Researcher: The target is the molybdopterin synthase sulfur carrier subunit from Planctomycetaceae: MNNTSTITIRLFATLREIVGQDQLTFLWHDGLTIAELKQTLLQTYPELEPQFKAIMMARNCSYCKEAQVLQPDDEIAFIPPVSGG

The starting nanobody, numbered sequentially along its chain, is: DVQLVESGGGLVNPGGSLRLSCAASGRNAPFFIMGWFRQAPGKEREFVVAIVIGGGTDDAVSLEGRFTISRDNAKNTVYLQINSLRPEDTAVYYCASSPILIDLPPSDPRRYVYWGQGTLVTVSS

The predicted pose of the binder on its target:
């Protein structure tokens, strides 16, 4: 196994449906923020944009904001608002 | 804000060699995978080769061992060495990369988040 540091992104509800997976692995680097995760995801899954407007974010089960700087092995949850689907 | 810029394309004689470069810029420089695709006139985009962090490389099923990929981690740059060039290698060569592990093979273009604008390689006939 390599020694690459990563972030786990957990996707729920509509986000999971759009992406087709319930989690993604993101390569960590010093200074990585949740804002960067969101922006990178939007590059490949533009349908996420409306969902991200009211998204709740948690780092290791604690709510956080876009400016949160991440550490290796952090688990980030993107929790969309409740909606009728 | 990530940009991939290819360089090193041009006109070469058959049997010659060429080294293409792909430089990544932006704050989120490291990638899980960086790779090369090419598109010849009138043809579909074709996978050439890729390099994965901590892993090996994948050659395209349609390409020979004439294509070698290497990485300079300090510069966040990937190189494609093309040897024994043939007129059939004439194409626009695109660099691609992803900081996300997407559950698709390296040969699938949807595996890659970022794409360069391409550099033209012309092999005289």
């Amino acid at each position: 196994m390599n020694n690459t540091s990563t972030i786990t992104i957990r996707l729920f509800a509509t986000l999971r449906e759009i992406v087709g997976q319930d989690q993604l692995t993101f390569l960590w680097h010093d200074g990585l923020t949740i804002a960067e995760l969101k922006q990178t995801l939007l590059q490949t899954y533009p349908e996420l944009e409306p969902q991200f407007k009211a998204i709740m974010m948690a780092r290791n089960c604690s709510y956080c904001k876009e400016a949160q700087v991440l550490q290796p092995d952090d688990e980030i949850a993107f929790i969309p608002p409740v909606s009728g689907g | 804000d990530v940009q991939l810029v290819e360089s090193g394309g041009g006109l070469v004689n058959p049997g010659g060699s060429l080294r293409l470069s792909c430089a990544a810029s932006g704050r989120n420089a490291p990638f899980f995978i960086m790779g090369w695709f090419r598109q010849a006139p009138g043809k579909e985009r074709e996978f050439v080769v890729a390099i994965v962090i901590g892993g090996g490389t994948d050659d395209a099923v349609s390409l020979e061992g004439r294509f070698t990929i290497s990485r300079d981690n300090a510069k966040n740059t990937v190189y494609l060495q093309i040897n024994s060039l043939r007129p059939e290698d004439t194409a626009v060569y695109y660099c691609a990369s992803s900081p996300i592990l997407i559950d698709l093979p390296p040969s699938d273009p949807r595996r890659y988040v970022y794409w360069g604008q391409g550099t033209l390689v012309t092999v005289s006939s």

Modeller: Every structure and change in binding discussed here is a computational prediction, not an experimental observation.

Researcher: What does p.Ile53Ser do in the binder's CDR2?

Modeller: It scores about level with the starting design, which remains the running best. Ile53 rests against target Leu27, whereas the smaller, polar serine finds no lasting partner. That hydrophobic contact appears dispensable.

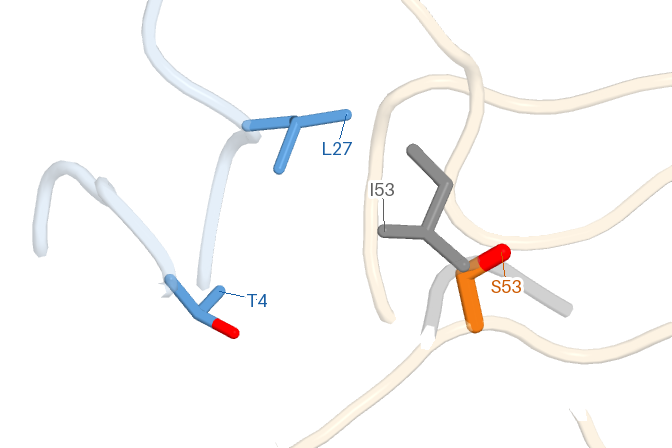
The p.Ile53Ser site with target Thr4 and Leu27, showing the old side chain in gray, the new in orange and target residues in blue. In every panel, a dashed line is a polar contact in that particular model; a bond that most other predictions lack is treated as absent in the text.

Researcher: And p.Pro99Ile, in CDR3?

Modeller: That mutant scores far below the running best. Pro99 lies against target Phe26 and Thr40 and makes a backbone hydrogen bond with target Leu27. With isoleucine, no reliable complex is predicted. Proline's ring may hold the loop in a shape suited to that pairing.

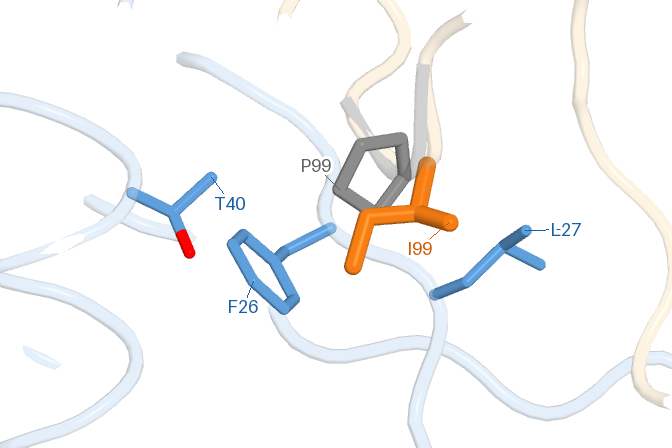
The p.Pro99Ile substitution beside target Phe26, Leu27 and Thr40.

Researcher: What about adding a charge to CDR2 with p.Gly54Asp?

Modeller: It scores about the same and is not kept. Neither residue engages the target steadily. Elsewhere, binder Arg27 replaces Pro30 against target His29, and binder Pro99 leaves target Thr40, with little net effect.

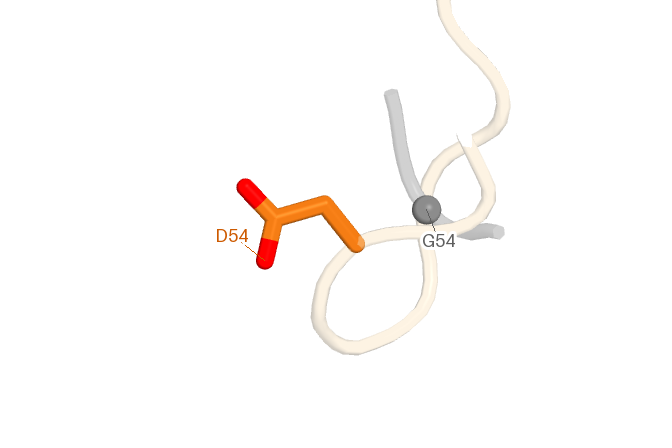
The p.Gly54Asp site, with the old binder laid onto the new pose and no target residue near enough to draw.

Researcher: How does p.Leu101Phe fare in CDR3?

Modeller: It scores below the running best. Leu101 touches target Thr25 and pairs with it backbone to backbone. The mutant cannot be placed with confidence, perhaps because a rigid aromatic ring fits this strand less well than leucine.

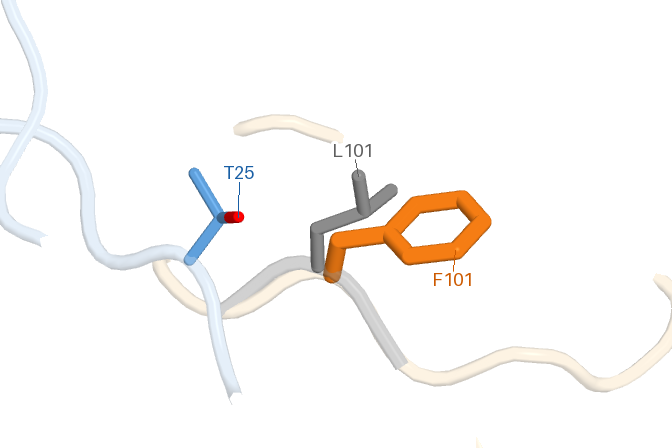
The p.Leu101Phe substitution next to target Thr25.

Researcher: And its neighbour, with p.Ile100Gln?

Modeller: This scores far below the running best. Ile100 nestles against target Leu24, Phe26 and Thr40, a largely hydrophobic patch between strand and helix. Glutamine leaves the binding mode uncertain, plausibly because burying a polar amide there is costly.

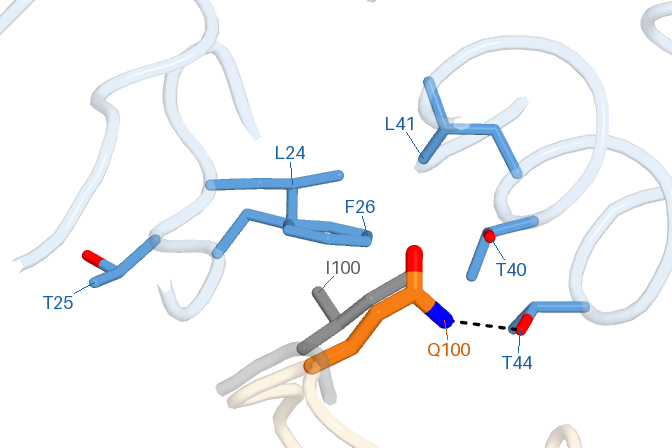
The p.Ile100Gln site among target Leu24, Phe26, Thr40 and Leu41.

Researcher: What happens with p.Pro30Gly in CDR1?

Modeller: The mutant scores above the starting design and becomes the running best. Pro30 contacts target Leu27 and His29, while glycine only grazes Leu27. Binder Arg27 now lies against target His29 and hydrogen-bonds to the backbone of target Gly31, although binder Pro99 loses its packing. A more flexible loop may let the arginine settle.

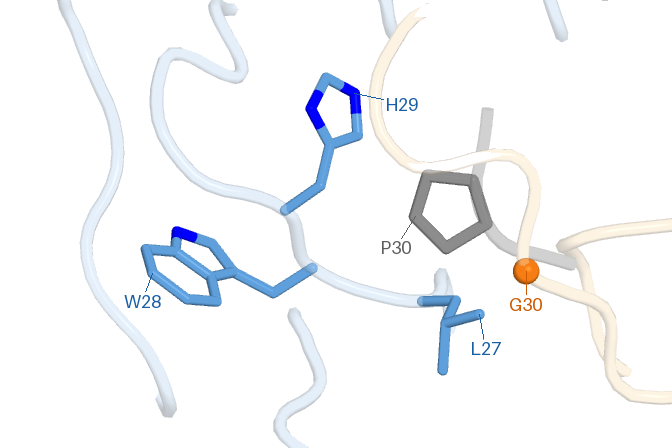
The p.Pro30Gly substitution near target Leu27, Trp28 and His29.

Researcher: On that background, what does p.Phe32Met do in CDR1?

Modeller: It scores below the running best. Phe32 spans target Thr6, Thr25, Phe26 and Leu27, but methionine reaches only Thr4 and Leu27. Binder Pro99 regains its packing, while Arg27 and Ile100 each lose some. Giving up the broad ring seems costly in this setting.

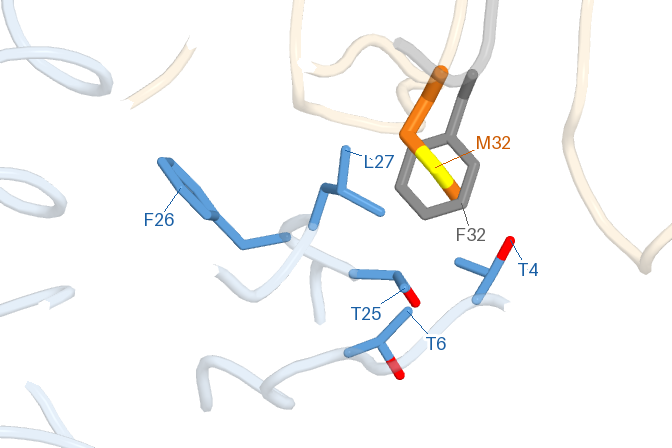
The p.Phe32Met site with target Thr4, Thr6, Thr25, Phe26 and Leu27.

Researcher: And p.Val113His, late in CDR3?

Modeller: It scores level with the running best, so valine stays. Valine simply touches target Gln43, whereas histidine makes hydrogen bonds with target Thr40, Gln43 and Thr44. Meanwhile, binder Arg27 loses its bond to target Gly31 and its salt bridge to target Glu36, so gains and losses may cancel.

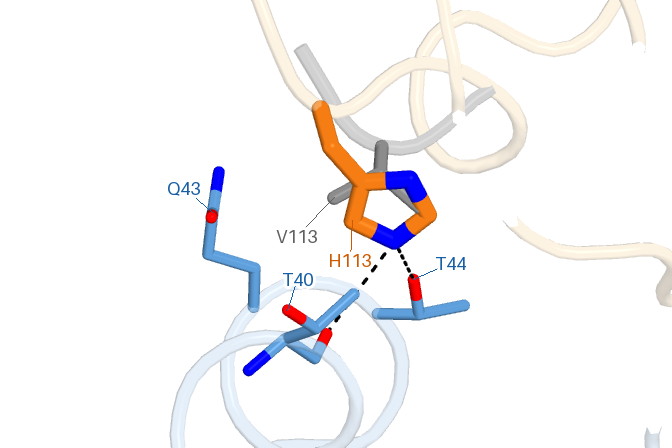
The p.Val113His substitution beside target Thr40, Gln43 and Thr44.

Researcher: How about the CDR3 pair p.Pro99Gln/p.Asp103Glu?

Modeller: Together they score below the running best. Both keep their backbone hydrogen bonds, to target Leu27 and Gln21 respectively, and Glu103 adds packing against Gln21. Binder Val113 loses target Gln43. Losing proline's rigidity could matter, but the two effects cannot be separated.

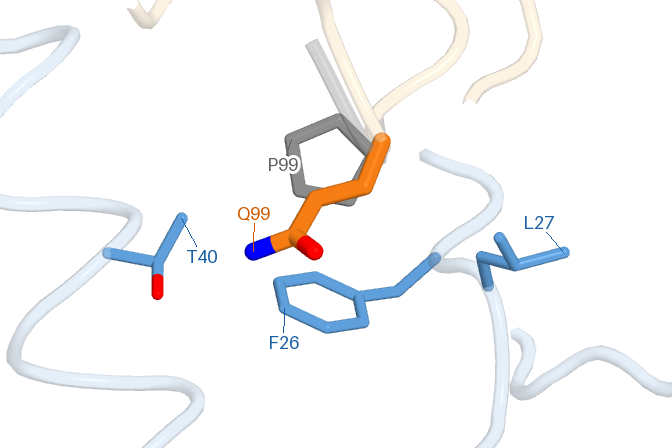
The p.Pro99Gln substitution with target Phe26, Leu27 and Thr40.

Researcher: What of p.Asn28Tyr/p.Gly30Leu in CDR1?

Modeller: That pair scores far below the running best. Asn28 sits against target His29 and Gly30 skims target Leu27, but the mutant has no dependable placement. The extra bulk may crowd or reshape the loop, and either substitution could be responsible.

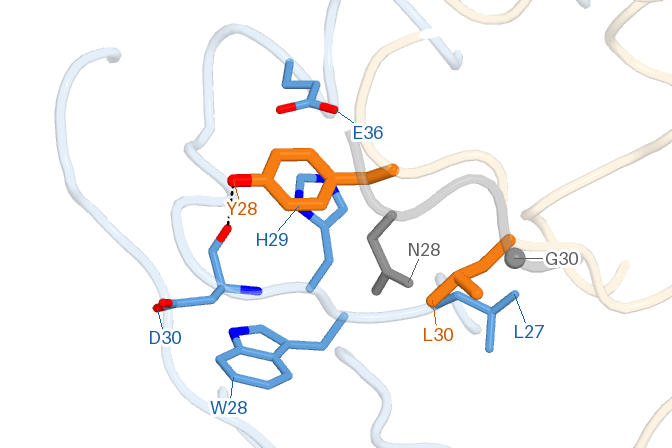
The p.Asn28Tyr/p.Gly30Leu sites near target Leu27, His29 and Glu36.

Researcher: And p.Arg27Leu, in the same loop?

Modeller: It scores far below the running best. Binder Arg27 leans on target His29, bonds to the backbone of target Gly31 and forms a salt bridge with target Glu36. Leucine's side chain can supply neither polar interaction, which may be why no convincing complex emerges.

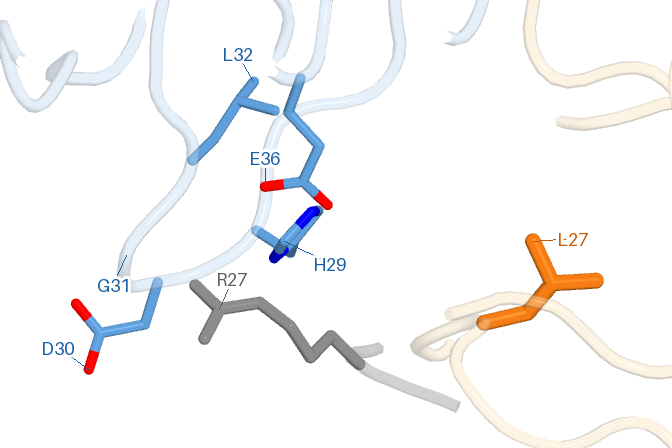
The p.Arg27Leu mutant laid onto the earlier design's pose, with target His29, Gly31 and Glu36.

Researcher: What does p.Ile100Leu do in CDR3?

Modeller: It scores about even with the running best and is not carried forward. Leucine keeps target Phe26 and Thr40 and trades Leu24 for Leu41. This patch seems to accept either branched hydrophobic side chain, in contrast to glutamine.

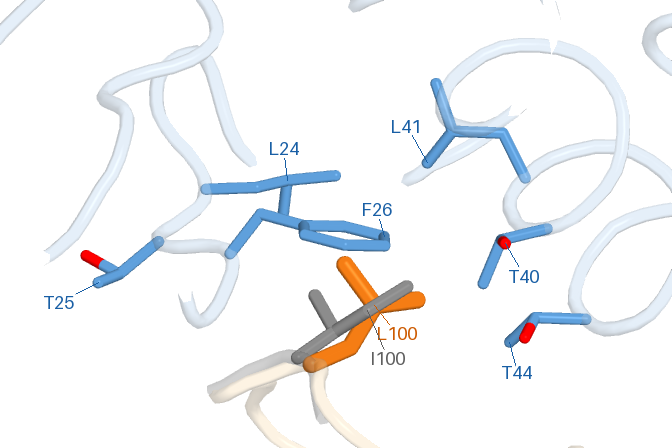
The p.Ile100Leu substitution among target Leu24, Phe26, Thr40 and Leu41.

Researcher: How does p.Leu101Phe fare now that the binder carries Gly30?

Modeller: Again it scores below the running best. This time the backbone bond to target Thr25 survives, but the packing against that threonine is lost, as is binder Val113's contact with target Gln43. A larger side chain does not necessarily cover more of the target.

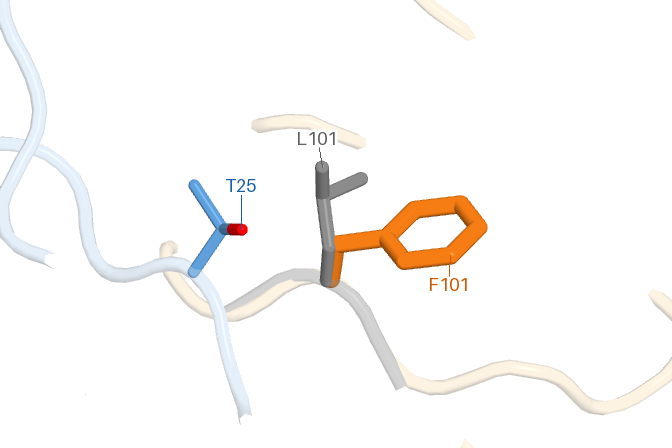
The p.Leu101Phe site with target Thr25.

Researcher: And p.Tyr112Lys/p.Tyr114Trp, at the end of CDR3?

Modeller: The mutant scores far below the running best, with no trustworthy bound structure. Tyr112 only brushes target Thr44, and Tyr114 target Thr40 and Gln43, so direct contacts do not explain the drop. One or both tyrosines might support the loop's shape.

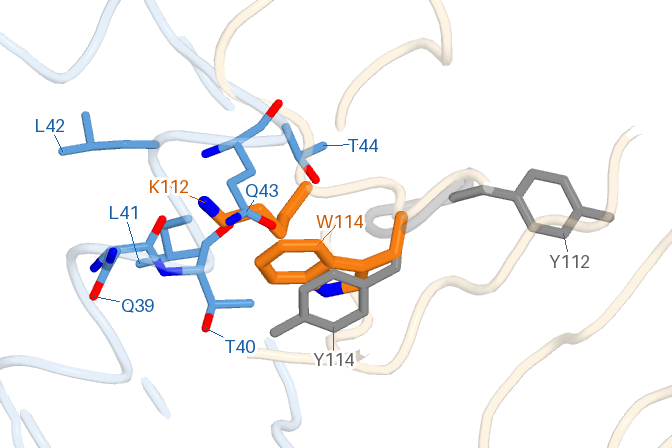
The p.Tyr112Lys/p.Tyr114Trp mutant laid onto the earlier design's pose, with target Thr40, Gln43 and Thr44.

Researcher: What about p.Phe32Arg in CDR1?

Modeller: Arginine scores far below the running best. Phenylalanine covers target Thr6 and the strand from Thr25 to Leu27, whereas the mutant's position is unresolved. A charged group probably suits this uncharged surface poorly, and methionine, which stays hydrophobic, costs less.

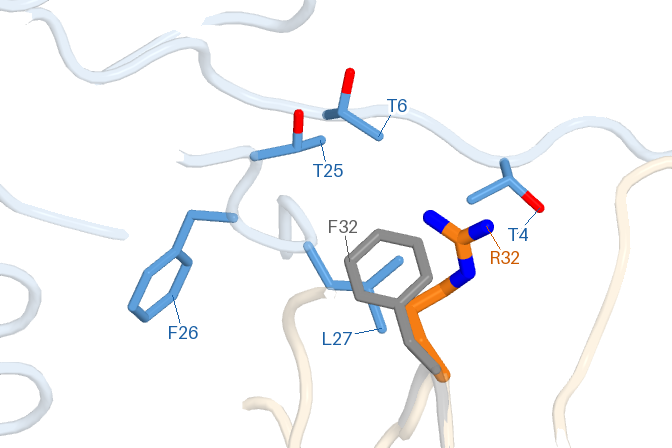
The p.Phe32Arg mutant laid onto the earlier design's pose, with target Thr6, Thr25, Phe26 and Leu27.

Researcher: And p.Phe31Tyr/p.Pro99Ser, across CDR1 and CDR3?

Modeller: This combination scores below the running best. Either ring at position 31 hardly reaches target Leu27, while Ser99 keeps the backbone bond to that leucine and adds packing. However, binder Arg27 loses target Glu36 and binder Val113 loses target Gln43. Neither substitution can be blamed alone.

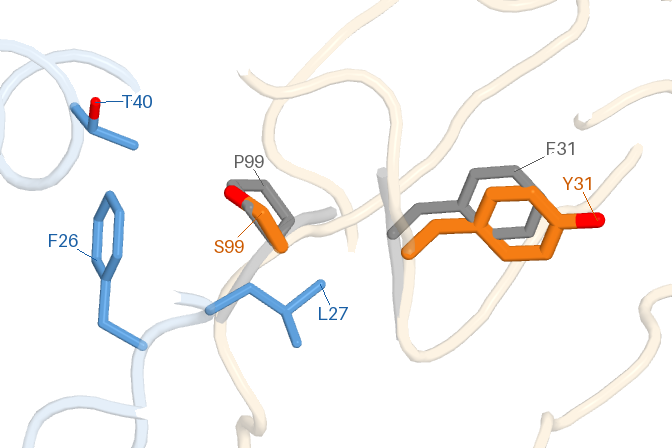
The p.Phe31Tyr/p.Pro99Ser sites with target Phe26, Leu27 and Thr40.

Researcher: What does p.Ile102Thr do in CDR3?

Modeller: It scores above the running best and takes its place. Isoleucine makes only glancing contact with target Gln21, Thr44 and Tyr45, whereas threonine hydrogen-bonds to Gln21 and Tyr45. Binder Pro99, Ile100 and Leu104 also gain packing against target Phe26, Leu41 and Tyr45, respectively. A small hydroxyl-bearing residue may suit this polar edge and help seat the loop.

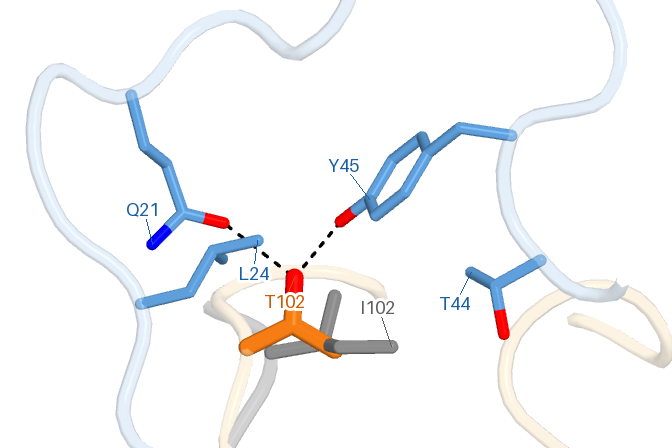
The p.Ile102Thr substitution among target Gln21, Leu24, Thr44 and Tyr45.

Researcher: With Gly30 and Thr102 in the binder, how does p.Phe32Met/p.Ile100Leu fare?

Modeller: The pair scores above the running best, and both are kept. Met32 retains only target Leu27, giving up Thr25 and Phe26. Leu100 holds target Phe26, Thr40 and Leu41 and adds Leu24 and Thr44. Singly, without Thr102, the methionine scores below and the leucine level, so context seems to matter. Fuller packing at position 100 may offset the lost ring, but neither substitution is isolated here.

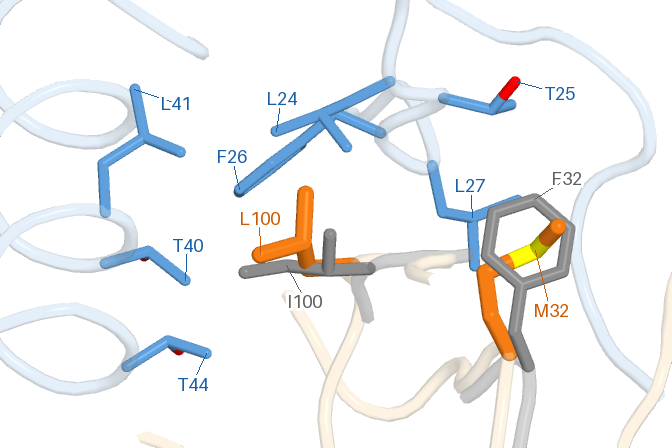
The p.Phe32Met/p.Ile100Leu sites with target Leu24, Phe26, Leu27, Thr40, Leu41 and Thr44.

Researcher: And p.Phe31Tyr/p.Leu104Ala, in CDR1 and CDR3?

Modeller: That mutant scores below the running best. Position 31 stays marginal, near target Leu27. Leu104 rests against target Tyr45, while alanine merely grazes target Gln21. Losing that hydrophobic contact is a plausible cause, though Tyr31 may contribute.

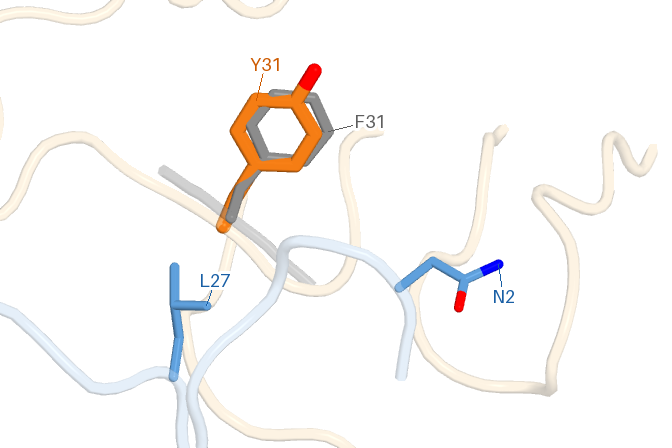
The p.Phe31Tyr substitution near target Asn2 and Leu27.

Researcher: Which design is best overall?

Modeller: The one carrying p.Pro30Gly/p.Phe32Met/p.Ile100Leu/p.Ile102Thr, which scores far above the start and has a confidently predicted interface. Its sequence is: DVQLVESGGGLVNPGGSLRLSCAASGRNAGFMIMGWFRQAPGKEREFVVAIVIGGGTDDAVSLEGRFTISRDNAKNTVYLQINSLRPEDTAVYYCASSPLLTDLPPSDPRRYVYWGQGTLVTVSS

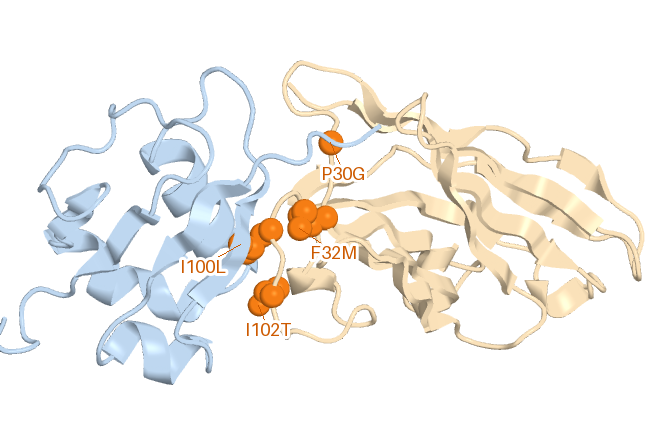
The whole final complex, with the target pale blue, the binder pale orange and side chains that differ from the start as orange spheres.

Researcher: So what does this target want from a binder?

Modeller: The predictions favor a CDR3 that pairs with the target's strand, with binder Pro99 and Leu101 bonding to the backbone of target Leu27 and Thr25. Between them, they favor leucine or isoleucine at position 100, filling the hydrophobic patch around target Phe26. Further along, they prefer threonine at binder position 102 and retain Leu104, both against target Tyr45, although the final model shows the threonine packing rather than hydrogen-bonding.

In CDR1, they favor glycine at 30 and a hydrophobic residue at 32, with methionine succeeding only alongside Leu100 and Thr102. Binder Arg27 is worth keeping, even though Asn28 is the residue engaging target His29 and Glu36 in the final model.

They disfavor glutamine at binder position 100, arginine at 32, phenylalanine at 101 and every mutant that replaces Pro99, as well as paired bulk at 28 and 30 or the joint replacement of Tyr112 and Tyr114. Extra hydrogen bonds alone, as with His113, do not ensure stronger predicted binding.